# Substitutions in an antibody Fv modelled against UPF0102 protein DRP83_02720

The target was the UPF0102 protein DRP83_02720 from Planctomycetota.

Target sequence: MWPFGPSRRQSQTPAGKPSRVPPDGQLGPRGEKLACRYLRRAGMKILARNYRCPAGEADILALDRIGAEQVLVFVEVKTRSGRRYTEPESAVNAAKQRKLRGIANYYLAAHQARVLAVRFDVVAIVIPPGGKPDIRHIPGAFE

Starting Fv, numbered sequentially along each chain: VH: QVQLVQSGAEVKKPGASVKVSCKAFGYTFTDHSIHWVRQAPGQGLEWVGWIYPGDGDTNYAQKFQGRVTMTRDTSISTAYMELSRLRSDDTAVYYCARSVGASLALDIWGQGTMVTVSS VL: DIQMTQSPSSVSASVGDRVTIACRASESIDKNLNWYQQRPGKAPQLLIYAASTLASGVPSRFSGSGSGTDFTLTINSLQPEDFATYYCQQTRNKPFTFGGGTKLEIK

Folding the sequences together gives this model.
């Protein structure tokens, strides 16, 4: 079985060109931008966006600093329009969980594992038409 | 040592404005949001809003929208809260606090600034 | 706004007692709940974050539990320094509202 094709270029958040009604295909990049802003305001440091490696692709890598502890966090961003996420809709399926663990193992090997712990978070975002985004951060959504 | 040091107590008349300062020490000021929380005498804690010093972005509780302005000066690691059109029920201790991590935990608080509004 | 209801509003207890304080959210906040201790005349101090994680330096006699809408703070073997007011705060959605407080008094 051939591994995934050429690495995708790191995503560049589309700059300053909103349509009157964004198509569903633009929710992902907008959601990732909103998630990064939210995580920075929480005091987390963004290490990478759209991190790609042989094990797969992660939406956001961040560092969570609480007291003296530092935690390397892999963040899955889920964005929808028109309705709120429920807990089942916010869940990360088993295949994606395995991929994210593989990405974490690759990252730690590539970057000298000084990080004391790894965590997997979900940021669920609902962007209603004409309304304010609703952001739900679920720390440690799975192990 | 990580700390937040606030400006001194203020006495104001109804209709005036007050500007409270909050100076950060011992950490990178632009890495953490600063929240403002007030406490009227004998009462509980009330969230006023927050500012992210990294980009200056703010969010205010609806109750204060249009009367509160939060700013910062990154060159002196200082956040500010200005409350206008003061009323007697704005009499309170105003705290600044730093949030950390995904839980937005307020792990370091300033000492508080008493603002008294009386005619 | 998410309303946070604390109970009881006050409790009298003796040194060595076990005390439980409840906090209820008007809608699910997952584990986005923090607890603060405020001694008279002092600023609040972080006690517990993410519902159940003790802040640095907090004694193990404190514990937090809960998820969704119902949360508890438990103090085992109450000490003289624990007589204070305790506040919960949700951080699921702005405004990040506090509960009304629970005053813990010496009996």
């Amino acid at each position: 079985m051939w591994p995934f094709g050429p690495s995708r270029r790191q995503s560049q958040t589309p700059a300053g060109k909103p349509s009157r009604v964004p198509p569903d295909g633009q929710l992902g990049p907008r959601g990732e931008k909103l998630a990064c802003r939210y995580l920075r305001r929480a005091g987390m440091k963004i290490l990478a966006r759209n991190y790609r490696c042989p094990a797969g692709e992660a939406d956001i890598l961040a560092l969570d600093r609480i007291g003296a502890e530092q935690v390397l966090v892999f963040v899955e961003v889920k964005t929808r329009s028109g309705r709120r996420y429920t807990e089942p809709e916010s869940a990360v399926n088993a295949a994606k969980q395995r991929k994210l663990r593989g990405i974490a193992n690759y990252y730690l090997a590539a970057h000298q594992a000084r990080v004391l712990a790894v965590r997997f978070d979900v940021v669920a975002i609902v962007i209603p038409p004409g309304g304010k985004p609703d952001i739900r951060h679920i720390p440690g959504a799975f192990e | 040592q990580v700390q937040l040091v606030q400006s001194g107590a203020e006495v104001k008349k109804p209709g005036a404005s007050v500007k409270v300062s909050c100076k950060a020490f011992g950490y990178t000021f632009t890495d953490h949001s600063i929240h403002w929380v007030r406490q009227a005498p004998g009462q509980g804690l009330e969230w006023v809003g927050w500012i992210y010093p990294g980009d200056g972005d703010t969010n205010y509780a609806q109750k204060f929208q249009g009367r509160v302005t939060m700013t910062r000066d990154t060159s002196i690691s200082t956040a500010y809260m200005e409350l206008s059109r003061l009323r007697s029920d704005d009499t309170a201790v105003y705290y600044c606090a730093r949030s950390v991590g995904a839980s937005l935990a307020l792990d370091i608080w300033g000492q508080g600034t008493m603002v008294t509004v009386s005619s | 706004d998410i309303q946070m209801t604390q109970s009881p509003s006050s409790v009298s207890a003796s040194v060595g007692d076990r005390v439980t304080i409840a906090c209820r959210a008007s809608e699910s906040i997952d584990k986005n709940l923090n607890w603060y201790q405020q001694r008279p005349g002092k600023a609040p101090q972080l006690l517990i974050y993410a519902a159940s994680t003790l802040a640095s330096g907090v004694p193990s006699r404190f514990s937090g539990s809960g998820s969704g809408t119902d949360f508890t703070l438990t103090i085992n073997s109450l000490q003289p320094e624990d007589f204070a007011t305790y506040y919960c705060q949700q951080t699921r959605n702005k405004p990040f509202t506090f509960g009304g407080g629970t005053k813990l008094e010496i009996k």

All structures were computed, and every effect on binding is a prediction drawn from them rather than a measurement.

## Heavy-chain Ala102 to Ser with light-chain Asp30 to Phe

Changing heavy-chain Ala102 to Ser and light-chain Asp30 to Phe was predicted to be deleterious. In the starting design, Ala102 in CDR-H3 lay against target Pro139 and hydrogen-bonded through its backbone to target Asp64, while Asp30 in CDR-L1 formed a salt bridge with target Arg136. The candidate could not be placed reliably, leaving its contacts unknown.

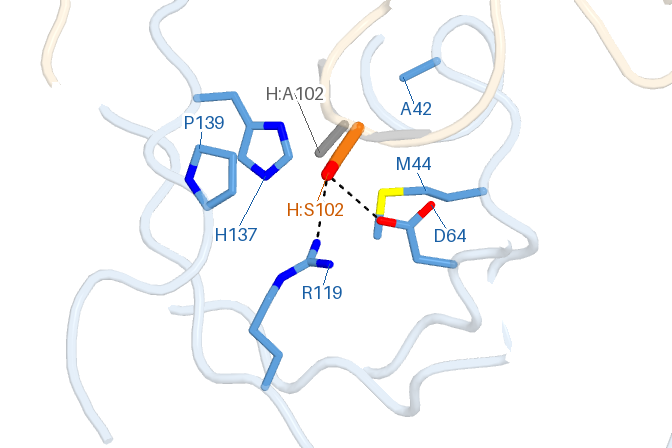
Heavy-chain Ala102 (gray) to Ser (orange), with target residues including Asp64 and Pro139 in blue. Only one of the repeated predictions is pictured each time, with dashes for its possible hydrogen bonds; the discussion ignores those that don't recur across predictions.

## Heavy-chain Ala102 to Val with light-chain Asp30 to Trp

Heavy-chain Ala102 to Val, paired with light-chain Asp30 to Trp, was also predicted to be deleterious. No dependable binding geometry emerged. Branching beside target Pro139, loss of the charge facing target Arg136, or the bulky indole could each have contributed.

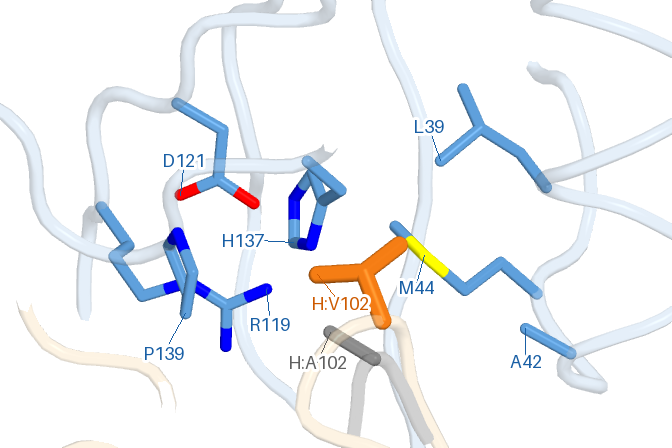
Heavy-chain Ala102 to Val, shown with target Met44, His137 and Pro139.

## Heavy-chain Ala102 to Ile with light-chain Asp30 to Ser

The combination of heavy-chain Ala102 to Ile and light-chain Asp30 to Ser was predicted to be deleterious, and its placement was uncertain. Since serine is small, bulk at light-chain position 30 could not explain all three results. The starting design remained the incumbent.

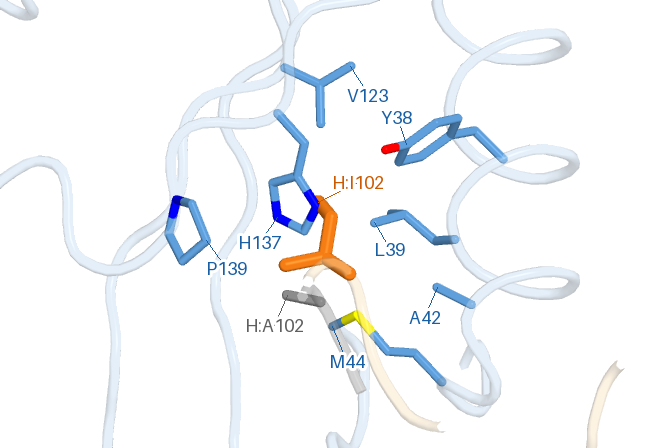
Heavy-chain Ala102 to Ile, overlaid on the incumbent's pose among target Leu39, Met44 and Pro139.

## Heavy-chain Tyr52 to His

For heavy-chain Tyr52 to His, the predicted effect was deleterious. This CDR-H2 tyrosine had rested against Arg40 and Arg41 on a target helix, whereas the candidate yielded no trustworthy pose. A smaller, more polar ring may have offered the long arginine side chains a poorer surface.

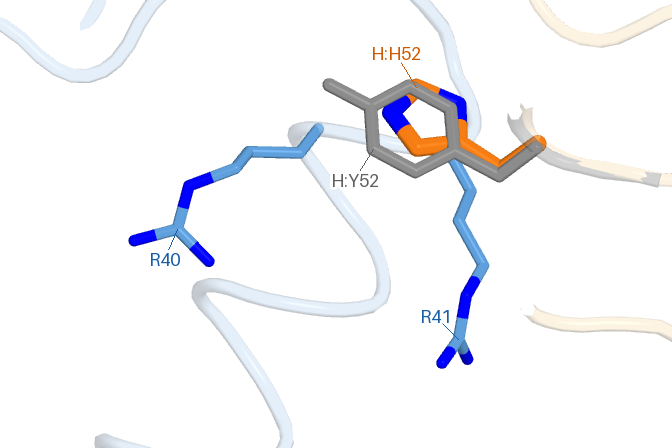
Heavy-chain Tyr52 to His, superimposed on the incumbent's pose beside target Arg40 and Arg41.

## Light-chain Asp30 to Tyr

Light-chain Asp30 to Tyr was predicted to be beneficial. The salt bridge to target Arg136 gave way to packing against target Ser90 and Ile138, and light-chain Arg92 gained a salt bridge with target Glu89. The ring probably covered surface beyond the reach of aspartate. The original charge pair thus appeared dispensable, casting suspicion on heavy-chain position 102 in the earlier paired substitutions. This candidate became the incumbent.

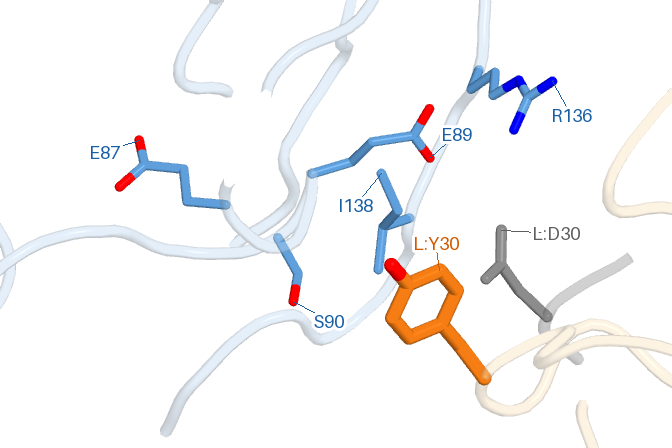
Light-chain Asp30 to Tyr, with target Glu89, Ser90, Arg136 and Ile138.

## Heavy-chain Val100 to Ile with heavy-chain Gly101 to Phe

Together, heavy-chain Val100 to Ile and Gly101 to Phe were predicted to be strongly deleterious. Val100 had contacted target Ile66, and Gly101 had shared a backbone-to-backbone hydrogen bond with target Ala42. The new complex could not be modelled with confidence. Such a close backbone approach may leave no room for a phenyl ring, although neither substitution was tested alone.

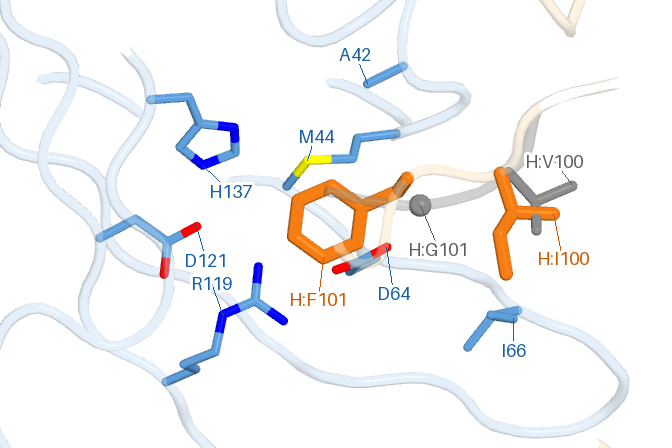
Heavy-chain Val100 to Ile and Gly101 to Phe, overlaid on the incumbent's pose with target Ala42, Asp64 and Ile66.

## Heavy-chain Asp31 to Tyr

A strongly deleterious effect was predicted for heavy-chain Asp31 to Tyr. This CDR-H1 aspartate had formed a salt bridge with target Arg65 in the starting design, but in the incumbent it only grazed target Arg40 and Gly43. The candidate lacked a reliable pose, and those marginal contacts did not explain so large a penalty.

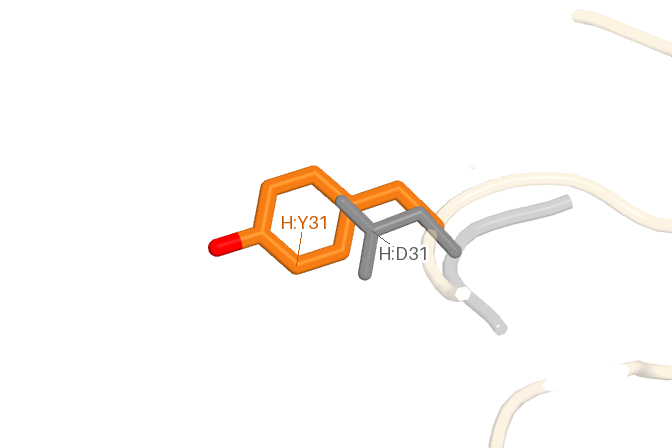
Heavy-chain Asp31 to Tyr, with no target residue near enough to be drawn.

## Light-chain Arg92 to Leu

Light-chain Arg92 to Leu was predicted to be strongly beneficial. The CDR-L3 arginine had paired with target Glu89, but it also lay against target Arg136, bringing like charges together. Leucine kept the packing on Arg136, and relief of that repulsion plausibly outweighed the lost salt bridge.

Contacts also shifted at the target helix. Heavy-chain Trp50 came to rest against target Tyr38 and Arg41, and heavy-chain Asn59 hydrogen-bonded to Arg41. That arginine in turn lost a salt bridge with heavy-chain Asp55 and packing with heavy-chain Asp57. Leu92 was carried forward alongside light-chain Tyr30.

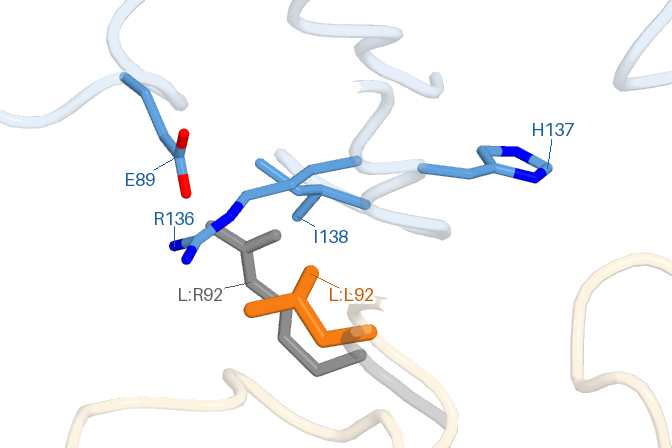
Light-chain Arg92 to Leu, with target Glu89, Arg136, His137 and Ile138.

## Heavy-chain Tyr52 to Phe

Heavy-chain Tyr52 to Phe was predicted to be neutral. Phenylalanine met target Arg40 and Arg41 as tyrosine had. Taken with the histidine result, this suggested that the six-membered ring mattered more than the hydroxyl. The incumbent kept its tyrosine.

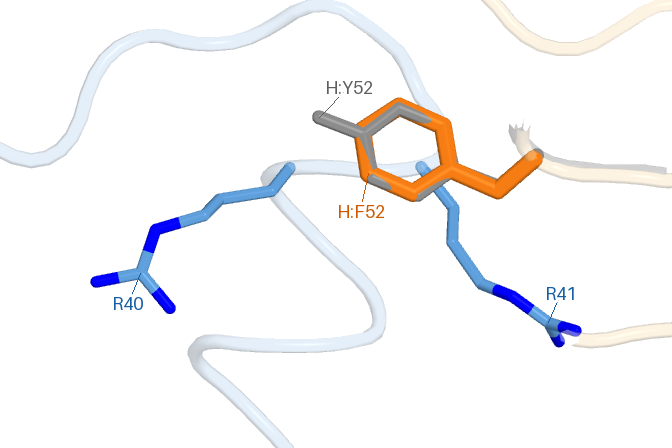
Heavy-chain Tyr52 to Phe, beside target Arg40 and Arg41.

## Heavy-chain Ser103 to Tyr with light-chain Lys94 to Gly

Combining heavy-chain Ser103 to Tyr with light-chain Lys94 to Gly was predicted to be beneficial. Neither original residue had touched the target consistently. Tyr103 now packed against target Pro139, a common pairing of aromatic and proline rings. Gly94 made no persistent contact, but neighbouring light-chain Asn93 gained a hydrogen bond to the backbone of target Ile135, perhaps because glycine let the loop adjust. The contributions could not be separated, and both substitutions entered the incumbent.

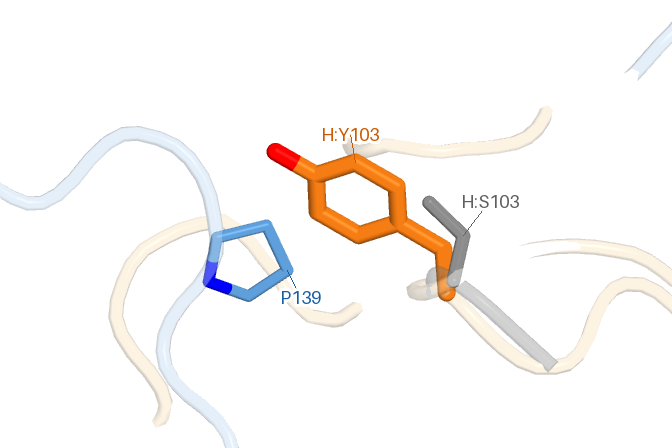
Heavy-chain Ser103 to Tyr, with target Pro139.

## Heavy-chain Ala102 to Lys

On its own, heavy-chain Ala102 to Lys was predicted to be strongly deleterious. Alanine had fitted against target Pro139 with its backbone bonded to target Asp64, whereas lysine gave no credible pose. A long, charged side chain was probably difficult to accommodate there, despite the nearby aspartate.

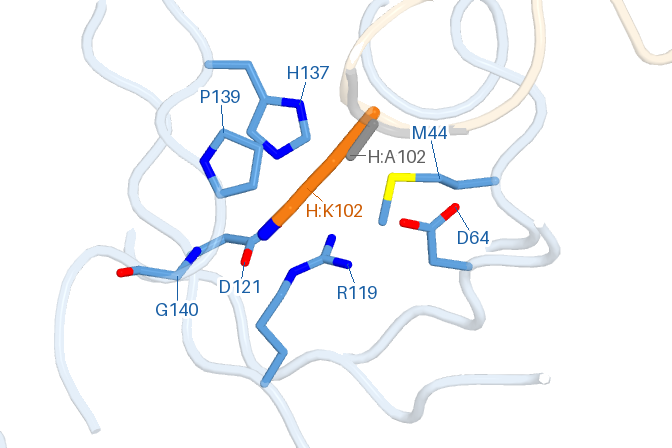
Heavy-chain Ala102 to Lys, laid over the incumbent's pose with target Asp64, Arg119, Asp121 and Pro139.

## Heavy-chain Ala105 to Leu

The prediction for heavy-chain Ala105 to Leu was neutral. Alanine had only brushed target Ile66, and leucine found no lasting contact. Heavy-chain Val100 also lost its packing on Ile66, at little apparent cost. The substitution was not retained.

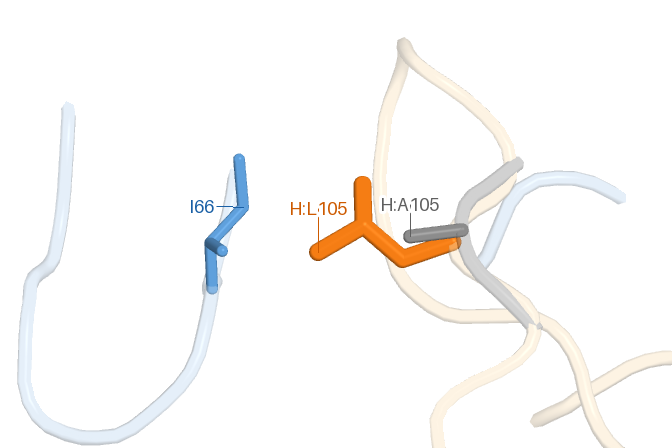
Heavy-chain Ala105 to Leu, with target Ile66.

## Heavy-chain Ala105 to Met

Heavy-chain Ala105 to Met was likewise predicted to be neutral. The flexible methionine did reach target Ile66, but heavy-chain Val100 again lost that contact. One hydrophobic interaction seemed to have replaced another, and the incumbent stood.

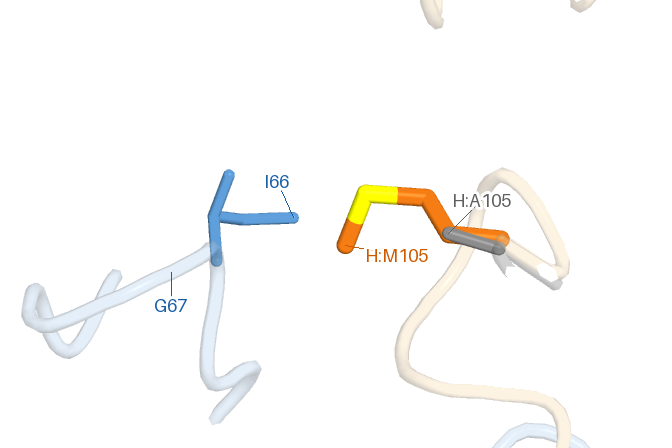
Heavy-chain Ala105 to Met, with target Ile66 and Gly67.

## Heavy-chain Tyr52 to Phe with heavy-chain Ala102 to Ile

Pairing heavy-chain Tyr52 to Phe with Ala102 to Ile was predicted to be strongly deleterious. Phe52 preserved the packing on target Arg40 and Arg41. Ile102 contacted target Met44, His137 and Pro139, but its backbone hydrogen bond to target Asp64 was absent, and heavy-chain Val100 no longer packed against target Ile66. Because Phe52 had been neutral in an earlier incumbent, isoleucine was the likelier cause, its bulk perhaps displacing the loop backbone.

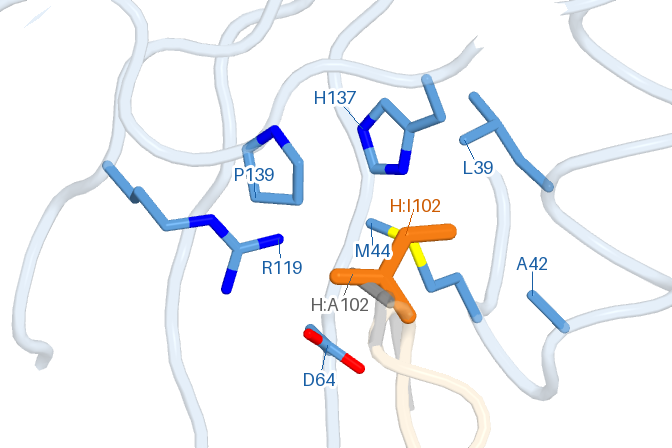
Heavy-chain Ala102 to Ile, with target Met44, Asp64, His137 and Pro139.

## The resulting design

The best design overall carried light-chain Asp30 to Tyr, Arg92 to Leu and Lys94 to Gly, together with heavy-chain Ser103 to Tyr. Its interface was modelled confidently, and it ranked far above the start in predicted binding.

Final sequence: VH: QVQLVQSGAEVKKPGASVKVSCKAFGYTFTDHSIHWVRQAPGQGLEWVGWIYPGDGDTNYAQKFQGRVTMTRDTSISTAYMELSRLRSDDTAVYYCARSVGAYLALDIWGQGTMVTVSS VL: DIQMTQSPSSVSASVGDRVTIACRASESIYKNLNWYQQRPGKAPQLLIYAASTLASGVPSRFSGSGSGTDFTLTINSLQPEDFATYYCQQTLNGPFTFGGGTKLEIK

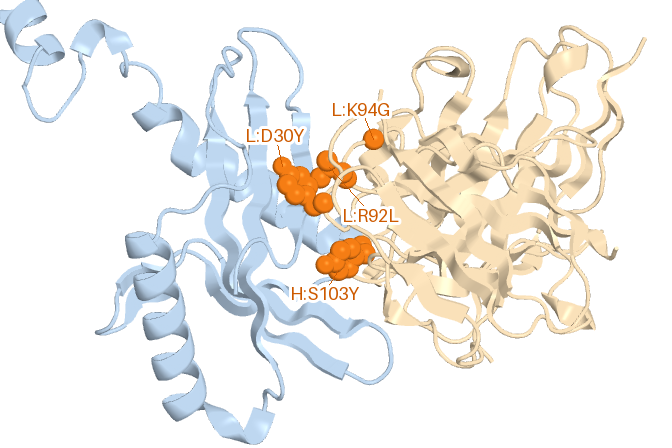
The final complex, with the target pale blue, the binder pale orange and side chains differing from the start as orange spheres.

## What the target wants from a binder

At the target helix, the predictions favored Tyr or Phe over His at heavy-chain position 52, against target Arg40 and Arg41. Heavy-chain Ser33, Trp50, Asp57, Asn59 and Leu104 also engaged this helix, with Asp57 pairing with target Arg37 and Arg41, although none was varied.

In CDR-H3, they favored small residues where the backbone hydrogen-bonded to the target, namely heavy-chain Gly101 and Ala102. An aromatic ring suited heavy-chain position 103, against target Pro139, at least alongside light-chain Gly94. Enlarging heavy-chain Ala105 brought no predicted gain.

On the light chain, they favored tyrosine at position 30, which in the final model covered target Glu89, Ser90 and Ile138 and hydrogen-bonded to Glu89. Target Arg136 was best met by uncharged leucine at position 92, with light-chain Glu27 supplying a salt bridge and Asn93 bonding to the same strand. The predictions argued against a positive charge beside target Arg136, tyrosine in place of heavy-chain Asp31, and added bulk at heavy-chain position 102 and probably 101.